Engineer: How does an antibody grip a helical surface where acids and lysines crowd around a few greasy side chains? The target is a transcriptional regulator from Collinsella.

Target: MAFTETLKAVMDAKNLRSVDITSDEITAPYLSRLLKGKVKEPTWQKALVIINSLDMTVDEFCDLEAKLNAKHDSTTQDKEE

Starting Fv: VH: EVQLQQSGPELVKPGASVKVSCKASGYTFTNDFIYWVKQNHGESLEWIAYILTSVDVSFYNQKFQGKATVTLDKSSSTAFMHLNSLTSEDSAVYYCARSNPLSYFWGQGTLVTVSA VL: QAVVTQESALTTSPGETVTLTCRSSTGAITSKNEANWVQEKPDHLFSGLIGVKNIRFPGVPARFSGSLTGDKAVLTITGAQTEDEAIYFCALRTFTSMVFGGGTKLTVL

Predicted starting complex, target first:
């Protein structure tokens, strides 16, 4: 979903691996399920822990998410003939 | 060997627009931040914008919102910056710079001169 | 808007260790502020020196090192050489923004 897509984009841009994100709160099995799309959306508490592990503020993460959502919506509309 | 080649100098009149290009060779834009930077006469540097190339998303310095538009052409490995409604205050050298966790390269700069 | 402050000028001698500092008006510089160091030599020749996590870029001499000390980012040149005479910019970036310092002119006599 939008959270997972944004997370993958940040991990790619910063060259981060799953081990760089896991913690006591965000276990490797949980993160694996999230990245595979088996978790629709994290709880807000888990989301905050994940975002902090990316060395980002919530506002920065949400700005990227909003831009990705807008680009996705625009691309879908442009492909409609 | 990675190089960033920018387009040549521009001499334009007030109110005109310019489009500066920044062509990468030796790699493709897949996972980079492409930064645009203005160097003023006093040698100070200002960040204009960047493109995150993996997702083709741009972020702008609020000061340049509406003045600058940055775009990416992945097929030609070229980034572009369009400056509109030019005034003498826009006269500067403009740089593109490629950054990722493992590299940081600068283009040679593009002189833009706005003269009545 | 953050203001990034650097020494305007420093003078050193060949073989000496010199430190350049970088401060933010908005608070301590941390890993979230991704401090970068860039060298400008004559004729607008810009080279990246130090990137995220204080990693030295390929081809940068080992005498250049970056660190976070107290509230500030620091560039250290251990055993300065005459070719190190240049202007050194600190840049603080977040995921959505970037701010340059005014630059430090280093003279090596």
């Amino acid at each position: 979903m939008a959270f997972t897509e944004t997370l993958k984009a940040v991990m790619d841009a910063k060259n981060l691996r799953s081990v760089d994100i896991t913690s006591d709160e965000i276990t490797a099995p949980y993160l694996s399920r999230l990245l595979k799309g088996k978790v629709k959306e994290p709880t807000w508490q888990k989301a905050l822990v994940i975002i902090n592990s990316l060395d980002m503020t919530v506002d920065e993460f949400c700005d990227l998410e909003a831009k990705l959502n807008a680009k996705h919506d625009s691309t879908t509309q442009d492909k409609e003939e | 060997e990675v190089q960033l080649q920018q387009s040549g100098p521009e001499l334009v009149k007030p109110g005109a627009s310019v489009k500066v290009s920044c062509k990468a060779s030796g790699y493709t834009f897949t996972n980079d931040f492409i930064y645009w930077v203005k160097q003023n006469h006093g040698e100070s540097l200002e960040w204009i914008a960047y493109i995150l190339t993996s997702v083709d998303v741009s972020f702008y310095n609020q000061k340049f919102q509406g003045k600058a538009t940055v775009t990416l052409d992945k097929s030609s490995s070229t980034a572009f910056m369009h400056l509109n409604s030019l005034t003498s205050e826009d006269s500067a050298v403009y740089y593109c710079a490629r950054s990722n966790p493992l590299s940081y390269f600068w283009g040679q700069g593009t002189l833009v001169t706005v003269s009545a | 808007q953050a203001v990034v402050t650097q020494e305007s000028a420093l003078t050193t001698s060949p073989g000496e260790t010199v430190t350049l500092t970088c401060r933010s008006s908005t608070g301590a510089i941390t890993s979230k502020n991704e401090a970068n160091w860039v060298q400008e030599k004559p004729d607008h020749l810009f080279s990246g020196l130090i990137g995220v996590k204080n990693i030295r870029f390929p081809g940068v001499p080992a005498r250049f090192s970056g660190s976070l000390t107290g509230d500030k980012a620091v560039l250290t040149i251990t055993g300065a050489q005459t070719e190190d005479e240049a202007i050194y910019f600190c840049a603080l970036r977040t995921f959505t923004s970037m701010v340059f310092g005014g630059g430090t002119k280093l003279t090596v006599l």

Analyst: It has to cover the nonpolar atoms while leaving the charges with partners or water. All structures and binding effects here are computed, with no experimental measurement behind them. Numbering runs sequentially along each chain. Binder residues carry VH or VL; all others are the target's. The template is the best design so far.

Engineer: VH Asn31 hydrogen-bonds to Asp12's backbone, VH Pro101 rests against Lys14 and Asn15, and VL Thr94 hydrogen-bonds to Glu60. Do VH Asn31→Tyr, VH Pro101→Gly and VL Thr94→Ser raise, lower or preserve binding?

Analyst: They lower predicted binding, and no reliable pose emerges. Glycine may loosen the loop, or tyrosine may fit poorly, but the effects can't be separated.

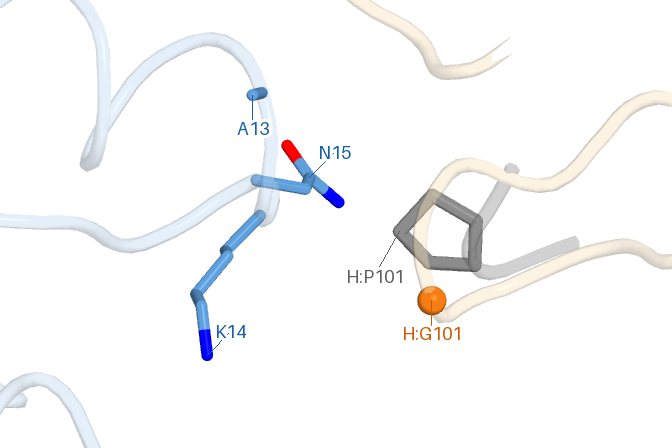
VH Pro101→Gly near Ala13, Lys14 and Asn15, with the old side chain gray, the new one orange and target residues blue. Dashes in these pictures mark polar contacts in a single prediction; some don't hold up in repeat predictions, and the text doesn't count them.

Engineer: VL Phe95 lies against Lys14, Met56, Glu60 and Leu64. Is VL Phe95→Lys, with VH Pro101→Lys and VL Thr94→Arg, deleterious?

Analyst: Yes, severely so in the prediction, which cannot place the binder. Trading a ring for a charge in a partly greasy patch is probably costly, as is bringing positive charge near Lys14.

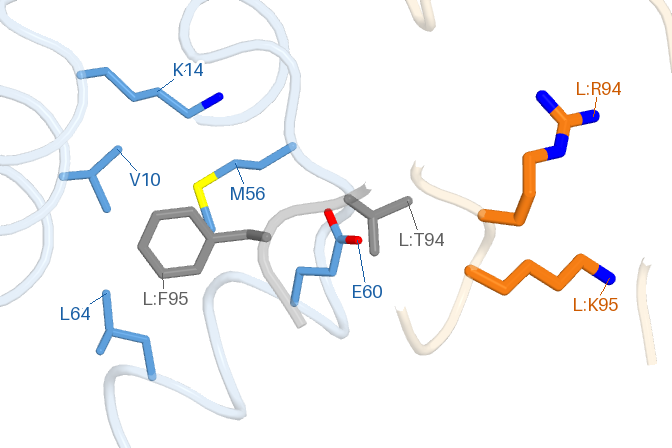
VL Phe95→Lys and VL Thr94→Arg, laid onto the template's pose, with Lys14, Met56, Glu60 and Leu64.

Engineer: VL Lys32 hydrogen-bonds to Asn52 and leans on Asp55, while VL Thr96 touches Glu60. Do VL Lys32→Arg and VL Thr96→Ser improve binding, or are they a liability?

Analyst: Neither; they're predicted to be neutral. Arginine keeps lysine's contacts, and serine adds hydrogen bonding to Glu60 without evident benefit. Both preserve the original chemistry, and the template stays.

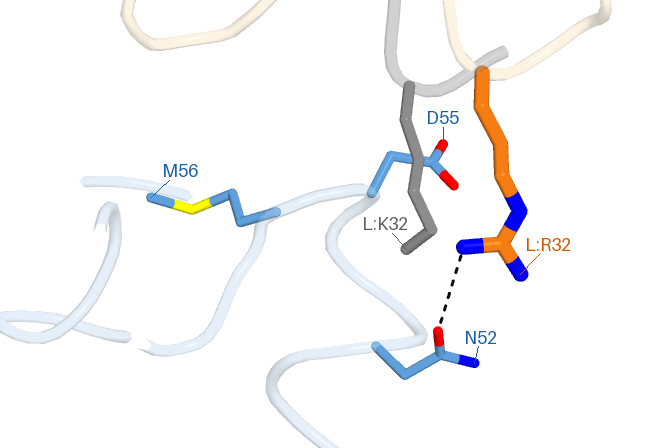
VL Lys32→Arg beside Asn52, Asp55 and Met56.

Engineer: VH Thr53 has no steady target contact. Is VH Thr53→Ala, paired with VL Lys32→Arg, an upgrade?

Analyst: No, it's a predicted sideways move, so neither is kept. The alanine makes no steady contact either, and arginine adds a hydrogen bond to Met56's backbone. VL Phe95 gains Ala13 while VH Pro101 loses Lys14, so the changes may cancel.

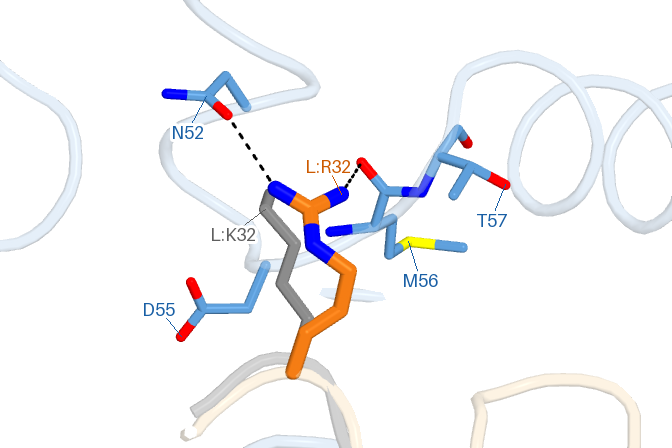
VL Lys32→Arg with Asn52, Asp55, Met56 and Thr57.

Engineer: VL Glu34 forms a salt bridge with Lys14. If VL Glu34→Gln and VL Thr96→Lys, at the Glu60 contact, were the only differences from the template, would binding remain the same?

Analyst: No, it's expected to decrease. Glutamine only grazes Asn52, and lysine only grazes Asp59. The pose shifts, gaining contacts around Asp12 to Lys14 but losing the Lys71 salt bridge and hydrogen bonds to Asn52 and Glu60. Making the binder more positive here may unsettle its alignment.

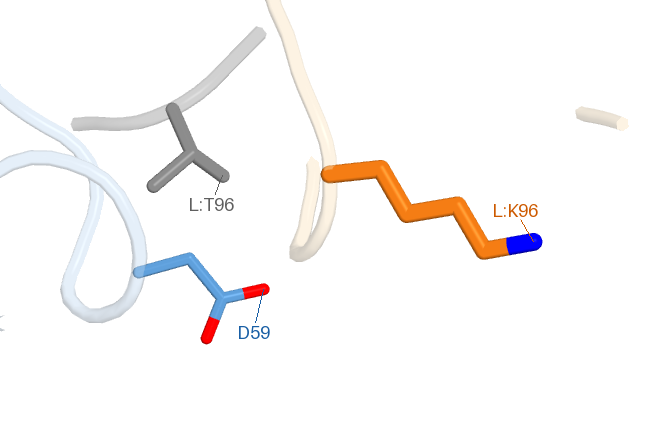
VL Thr96→Lys near Asp59, with the old binder laid onto the new pose.

Engineer: VH Asp56 pairs with Lys71, and VL Lys32 with Asn52 and Asp55. What do VH Asp56→Lys and VL Lys32→Met do to binding?

Analyst: They lower it sharply in the prediction, leaving no dependable pose. The first sets like charges face to face, and the second removes a charged donor beside an acid. Either could be responsible.

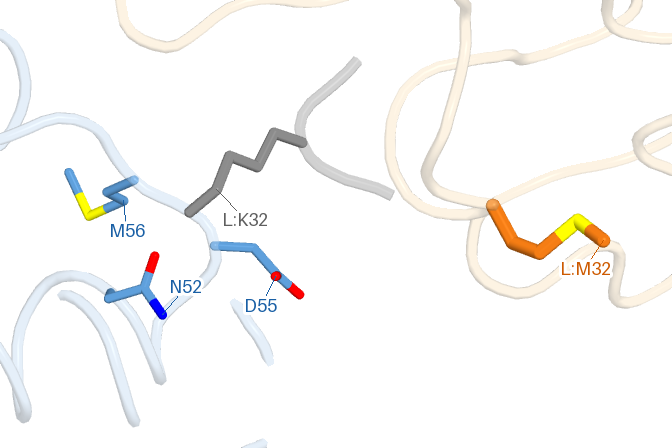
VL Lys32→Met, laid onto the template's pose, with Asn52, Asp55 and Met56.

Engineer: VL Ser31 hydrogen-bonds to Asp55, as VL Thr94 does to Glu60. Is VL Ser31→Phe, with VL Thr94→Ile and VL Phe95→Trp in the Met56 patch, deleterious?

Analyst: Yes, it's predicted to be, and the docking becomes uncertain. Hydroxyls that served target acids are gone, and tryptophan may be too large.

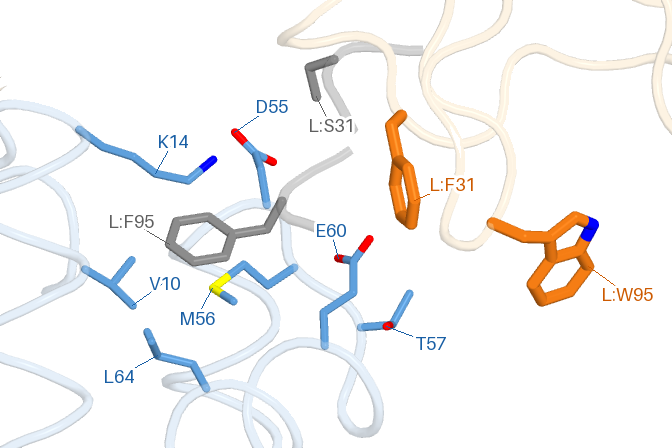
VL Phe95→Trp and VL Ser31→Phe, laid onto the template's pose, with Lys14, Asp55, Met56, Glu60 and Leu64.

Engineer: At those same Asp55 and Met56 contacts, do VL Ser31→Tyr and VL Phe95→Tyr help or hurt?

Analyst: They're a serious predicted liability, with no trustworthy pose. Tyrosine's hydroxyl sits much farther out than serine's, and at VL position 95 it may intrude among nonpolar atoms.

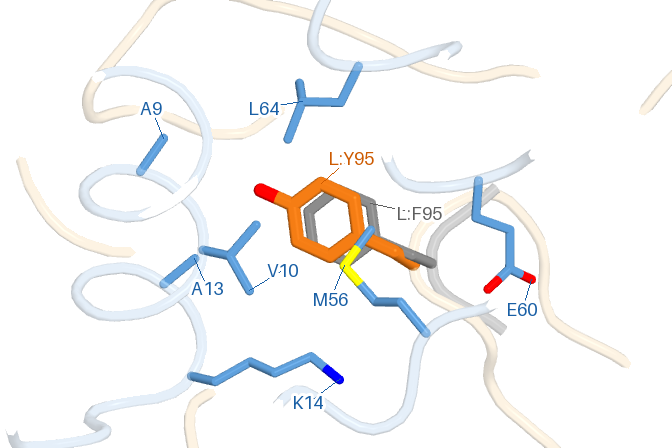
VL Phe95→Tyr among Val10, Ala13, Lys14, Met56, Glu60 and Leu64.

Engineer: VH Asn31 meets Asp12, VH Asp56 meets Lys71, and VL Thr96 meets Glu60. Are VH Asn31→Arg, VH Asp56→Glu and VL Thr96→Trp an upgrade?

Analyst: No, they're a large predicted downgrade, and the binding mode is unresolved. The charges look compatible, but every side chain grows, so crowding is plausible.

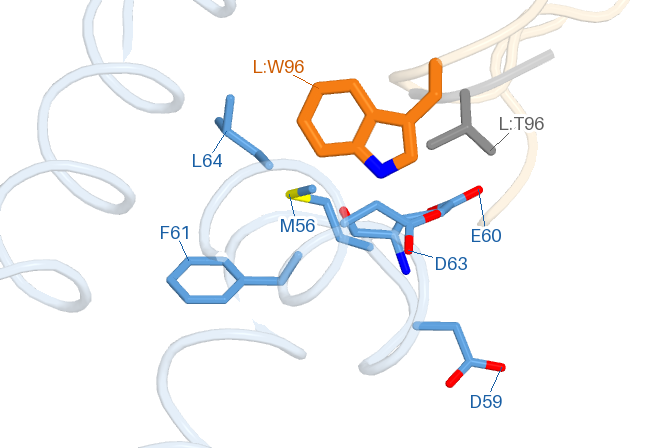
VL Thr96→Trp near Met56, Asp59, Glu60, Asp63 and Leu64.

Engineer: Would binding stay the same with VH Asp56→Asn, VL Lys32→Arg and VL Thr94→Ser, at the Lys71, Asn52 and Glu60 contacts respectively?

Analyst: No, it's predicted to decrease. Serine keeps the Glu60 hydrogen bond, but asparagine only brushes Lys71, and arginine leaves Asn52 to lie along Asp55 and Thr57. Those lost polar pairings may explain it.

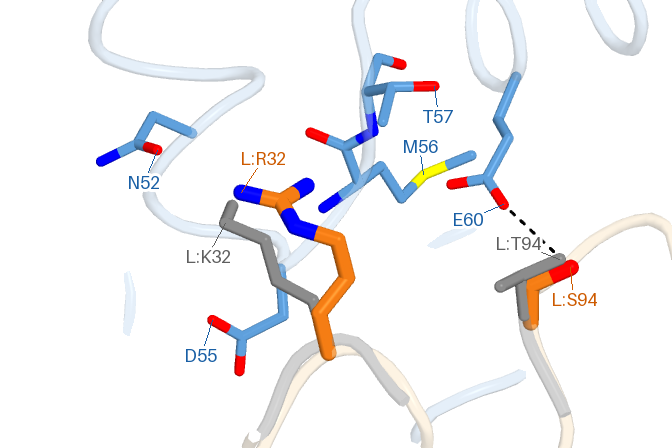
VL Lys32→Arg and VL Thr94→Ser with Asn52, Asp55, Thr57 and Glu60.

Engineer: VH Leu102, VL Ala35 and VL Met98 have no steady target contacts. Do VH Leu102→Phe, VL Ala35→Pro and VL Met98→Gln raise, lower or preserve binding?

Analyst: They raise predicted binding, and this design becomes the template. The new ring reaches Asn15, and VH Phe59 gains Asp63. The VL mutations remain out of contact. Extra covered surface could explain the gain, but so could altered loop support.

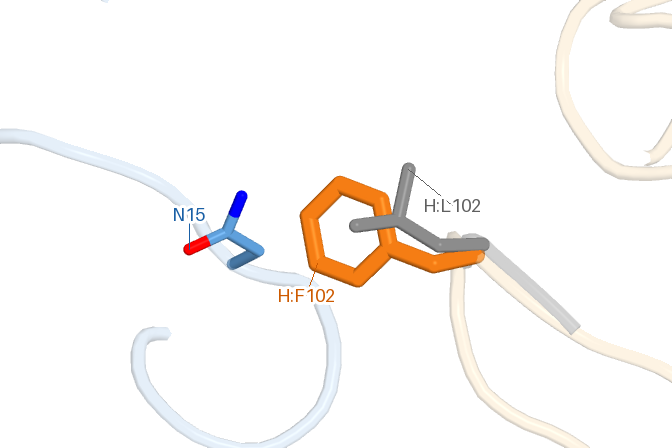
VH Leu102→Phe beside Asn15.

Engineer: VH Ser58's backbone hydrogen-bonds to Lys67, and VH Phe59 covers Asp63, Leu64 and Lys67. Are VH Ser58→Tyr and VH Phe59→Tyr deleterious?

Analyst: Yes, by prediction. The backbone bond survives. VH Tyr59 hydrogen-bonds to Asp63 but leaves Leu64, which VH Val57 picks up. An exposed hydrogen bond may be poor payment for phenylalanine's fit, though VH Tyr58 could contribute.

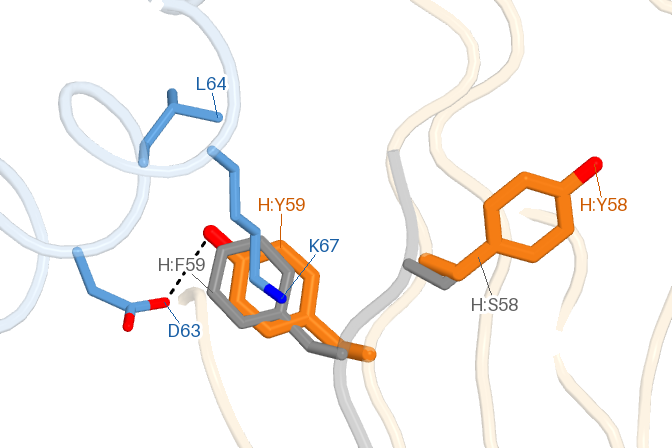
VH Phe59→Tyr and VH Ser58→Tyr with Asp63, Leu64 and Lys67.

Engineer: At the Lys14, Asn52 and Glu60 contacts respectively, are VH Pro101→Thr, VL Lys32→Arg and VL Thr96→Pro an improvement or a liability?

Analyst: A major predicted liability, with no settled pose. Arginine has been tolerated before, so I suspect that removing one proline and adding another disturbs the loop backbones.

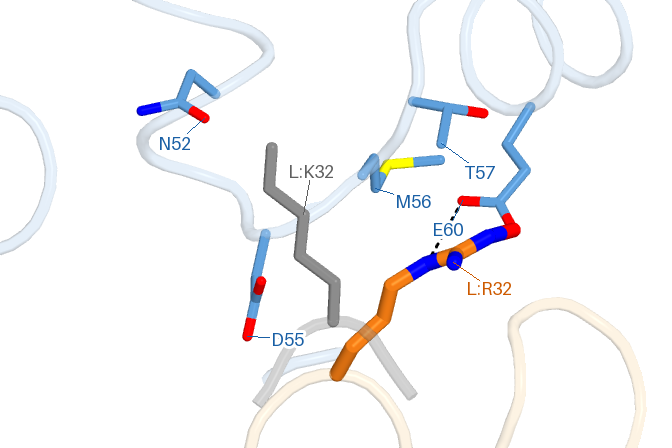
VL Lys32→Arg near Asn52, Asp55, Met56, Thr57 and Glu60.

Engineer: VH Ser99 and VH Tyr104 make no steady contact with the target. Are VH Ser99→Thr and VH Tyr104→Glu an upgrade?

Analyst: Yes, a predicted upgrade, and both join the template. Neither gains a steady contact. VL Ser31 settles against Asp55 and VL Lys32 against Met56, but VL Glu34 nears the like-charged Asp55. VH Asn31 loses its Asp12 backbone bond, and VH Phe33 and VH Leu52 leave Ala13. These contacts don't explain the gain; an indirect effect on CDR-H3 is possible.

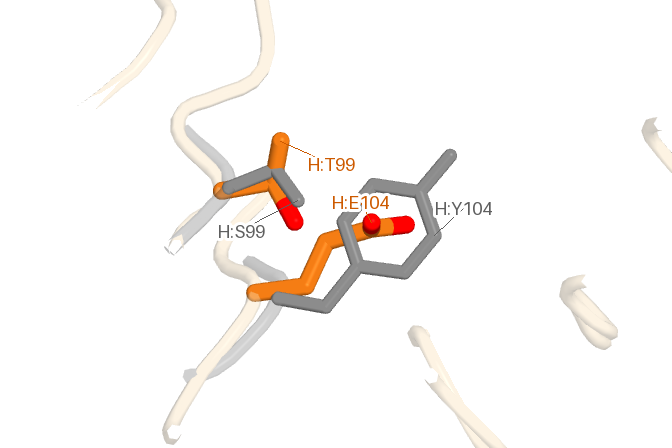
VH Ser99→Thr and VH Tyr104→Glu, with no target residue close enough to be drawn.

Engineer: VL Lys32 now contacts Asn52, Asp55 and Met56, while VL Phe95 nestles among Val10, Ala13, Lys14, Met56 and Leu64. Would binding remain the same with VL Lys32→Tyr and VL Phe95→Met?

Analyst: No, it's expected to fall steeply. Tyrosine abandons Asn52 and Asp55 for Thr57 and a hydrogen bond to Glu60. Methionine loses Ala13 and Leu64. Gains elsewhere, including VL Thr96 bonding to Glu60, apparently can't offset the missing charge and emptier patch.

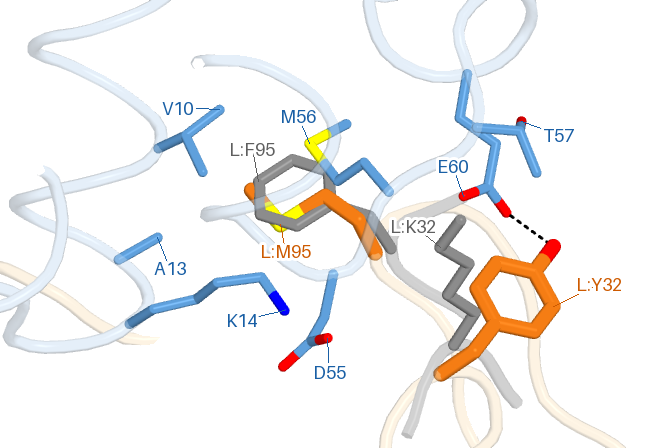
VL Phe95→Met and VL Lys32→Tyr with Val10, Lys14, Asp55, Met56 and Glu60.

Engineer: VH Asp56 now only skims Lys71, VH Phe59 covers Asp63, Leu64 and Lys67, and VH Pro101 touches Lys14. How do VH Asp56→Gly, VH Phe59→Trp and VH Pro101→Ile affect binding?

Analyst: They lower it in the prediction. Yet tryptophan hydrogen-bonds to Asp63 while keeping Leu64 and Lys67, isoleucine adds Asn15, and VH Val57 reaches Lys71. The contacts don't account for the loss; glycine's arrival and proline's departure may loosen the loops.

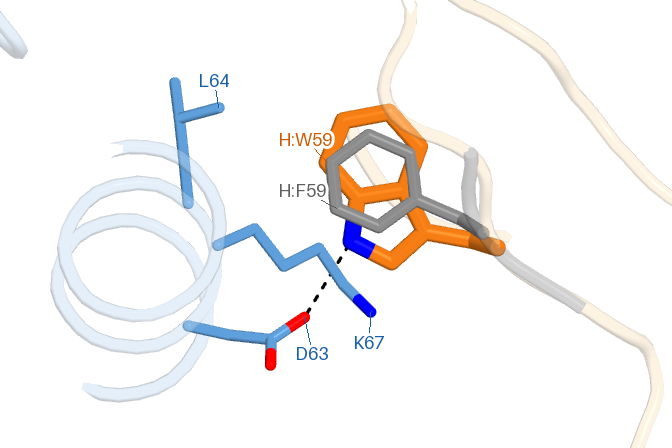
VH Phe59→Trp with Asp63, Leu64 and Lys67.

Engineer: VH Val57 lies against Lys67, VH Phe102 against Asn15, and VL Ser31 bonds to Asp55. Are VH Val57→Asp, VH Phe102→Val and VL Ser31→Asp deleterious?

Analyst: Yes, strongly so by prediction, and no credible pose remains. VL Asp31 would face another acid, and valine may fall short of Asn15. VH Asp57 might pair with Lys67, but sacrifices a nonpolar contact.

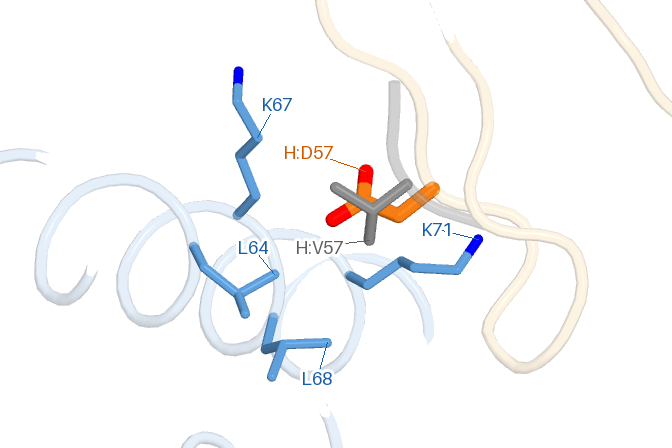
VH Val57→Asp, laid onto the template's pose, with Leu64, Lys67, Leu68 and Lys71.

Engineer: Which design comes out best overall?

Analyst: The one carrying VH Ser99→Thr, VH Leu102→Phe, VH Tyr104→Glu, VL Ala35→Pro and VL Met98→Gln. Its predicted binding is far better than the start's, with moderate confidence in the interface.

Final Fv: VH: EVQLQQSGPELVKPGASVKVSCKASGYTFTNDFIYWVKQNHGESLEWIAYILTSVDVSFYNQKFQGKATVTLDKSSSTAFMHLNSLTSEDSAVYYCARTNPFSEFWGQGTLVTVSA VL: QAVVTQESALTTSPGETVTLTCRSSTGAITSKNEPNWVQEKPDHLFSGLIGVKNIRFPGVPARFSGSLTGDKAVLTITGAQTEDEAIYFCALRTFTSQVFGGGTKLTVL

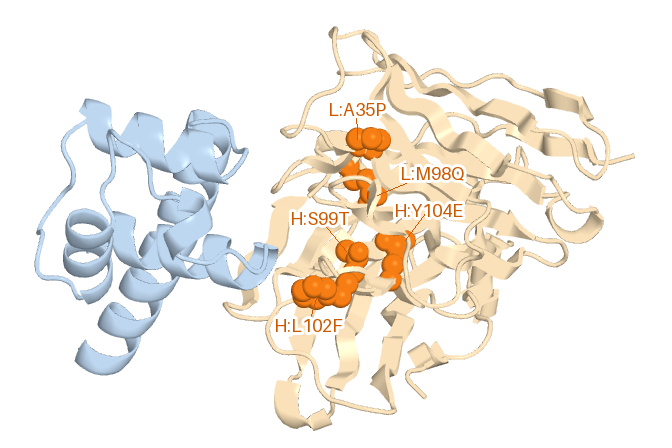
The final complex, target pale blue and binder pale orange, with side chains that differ from the start as orange spheres.

Engineer: So what does this target want from a binder?

Analyst: The predictions favor phenylalanine at VL 95, in the patch around Val10, Met56 and Leu64, and at VH 59, against Leu64 and Lys67. VH Val55 and VH Val57 extend that nonpolar cover to Leu68 and Lys67, while VH Pro101 and VH Phe102 meet Lys14 and Asn15. The acidic edge around Asp55 and Glu60 suits small hydroxyl residues at VL 31, 94 and 96, with lysine, or sometimes arginine, at VL 32.

They disfavor replacing those rings or that proline, crowding the acidic edge, and introducing like charges opposite Asp55 or Lys71. These mutations came in groups, so individual roles remain inferences. The predicted gains come from keeping the established contact residues and changing positions that had no steady contact.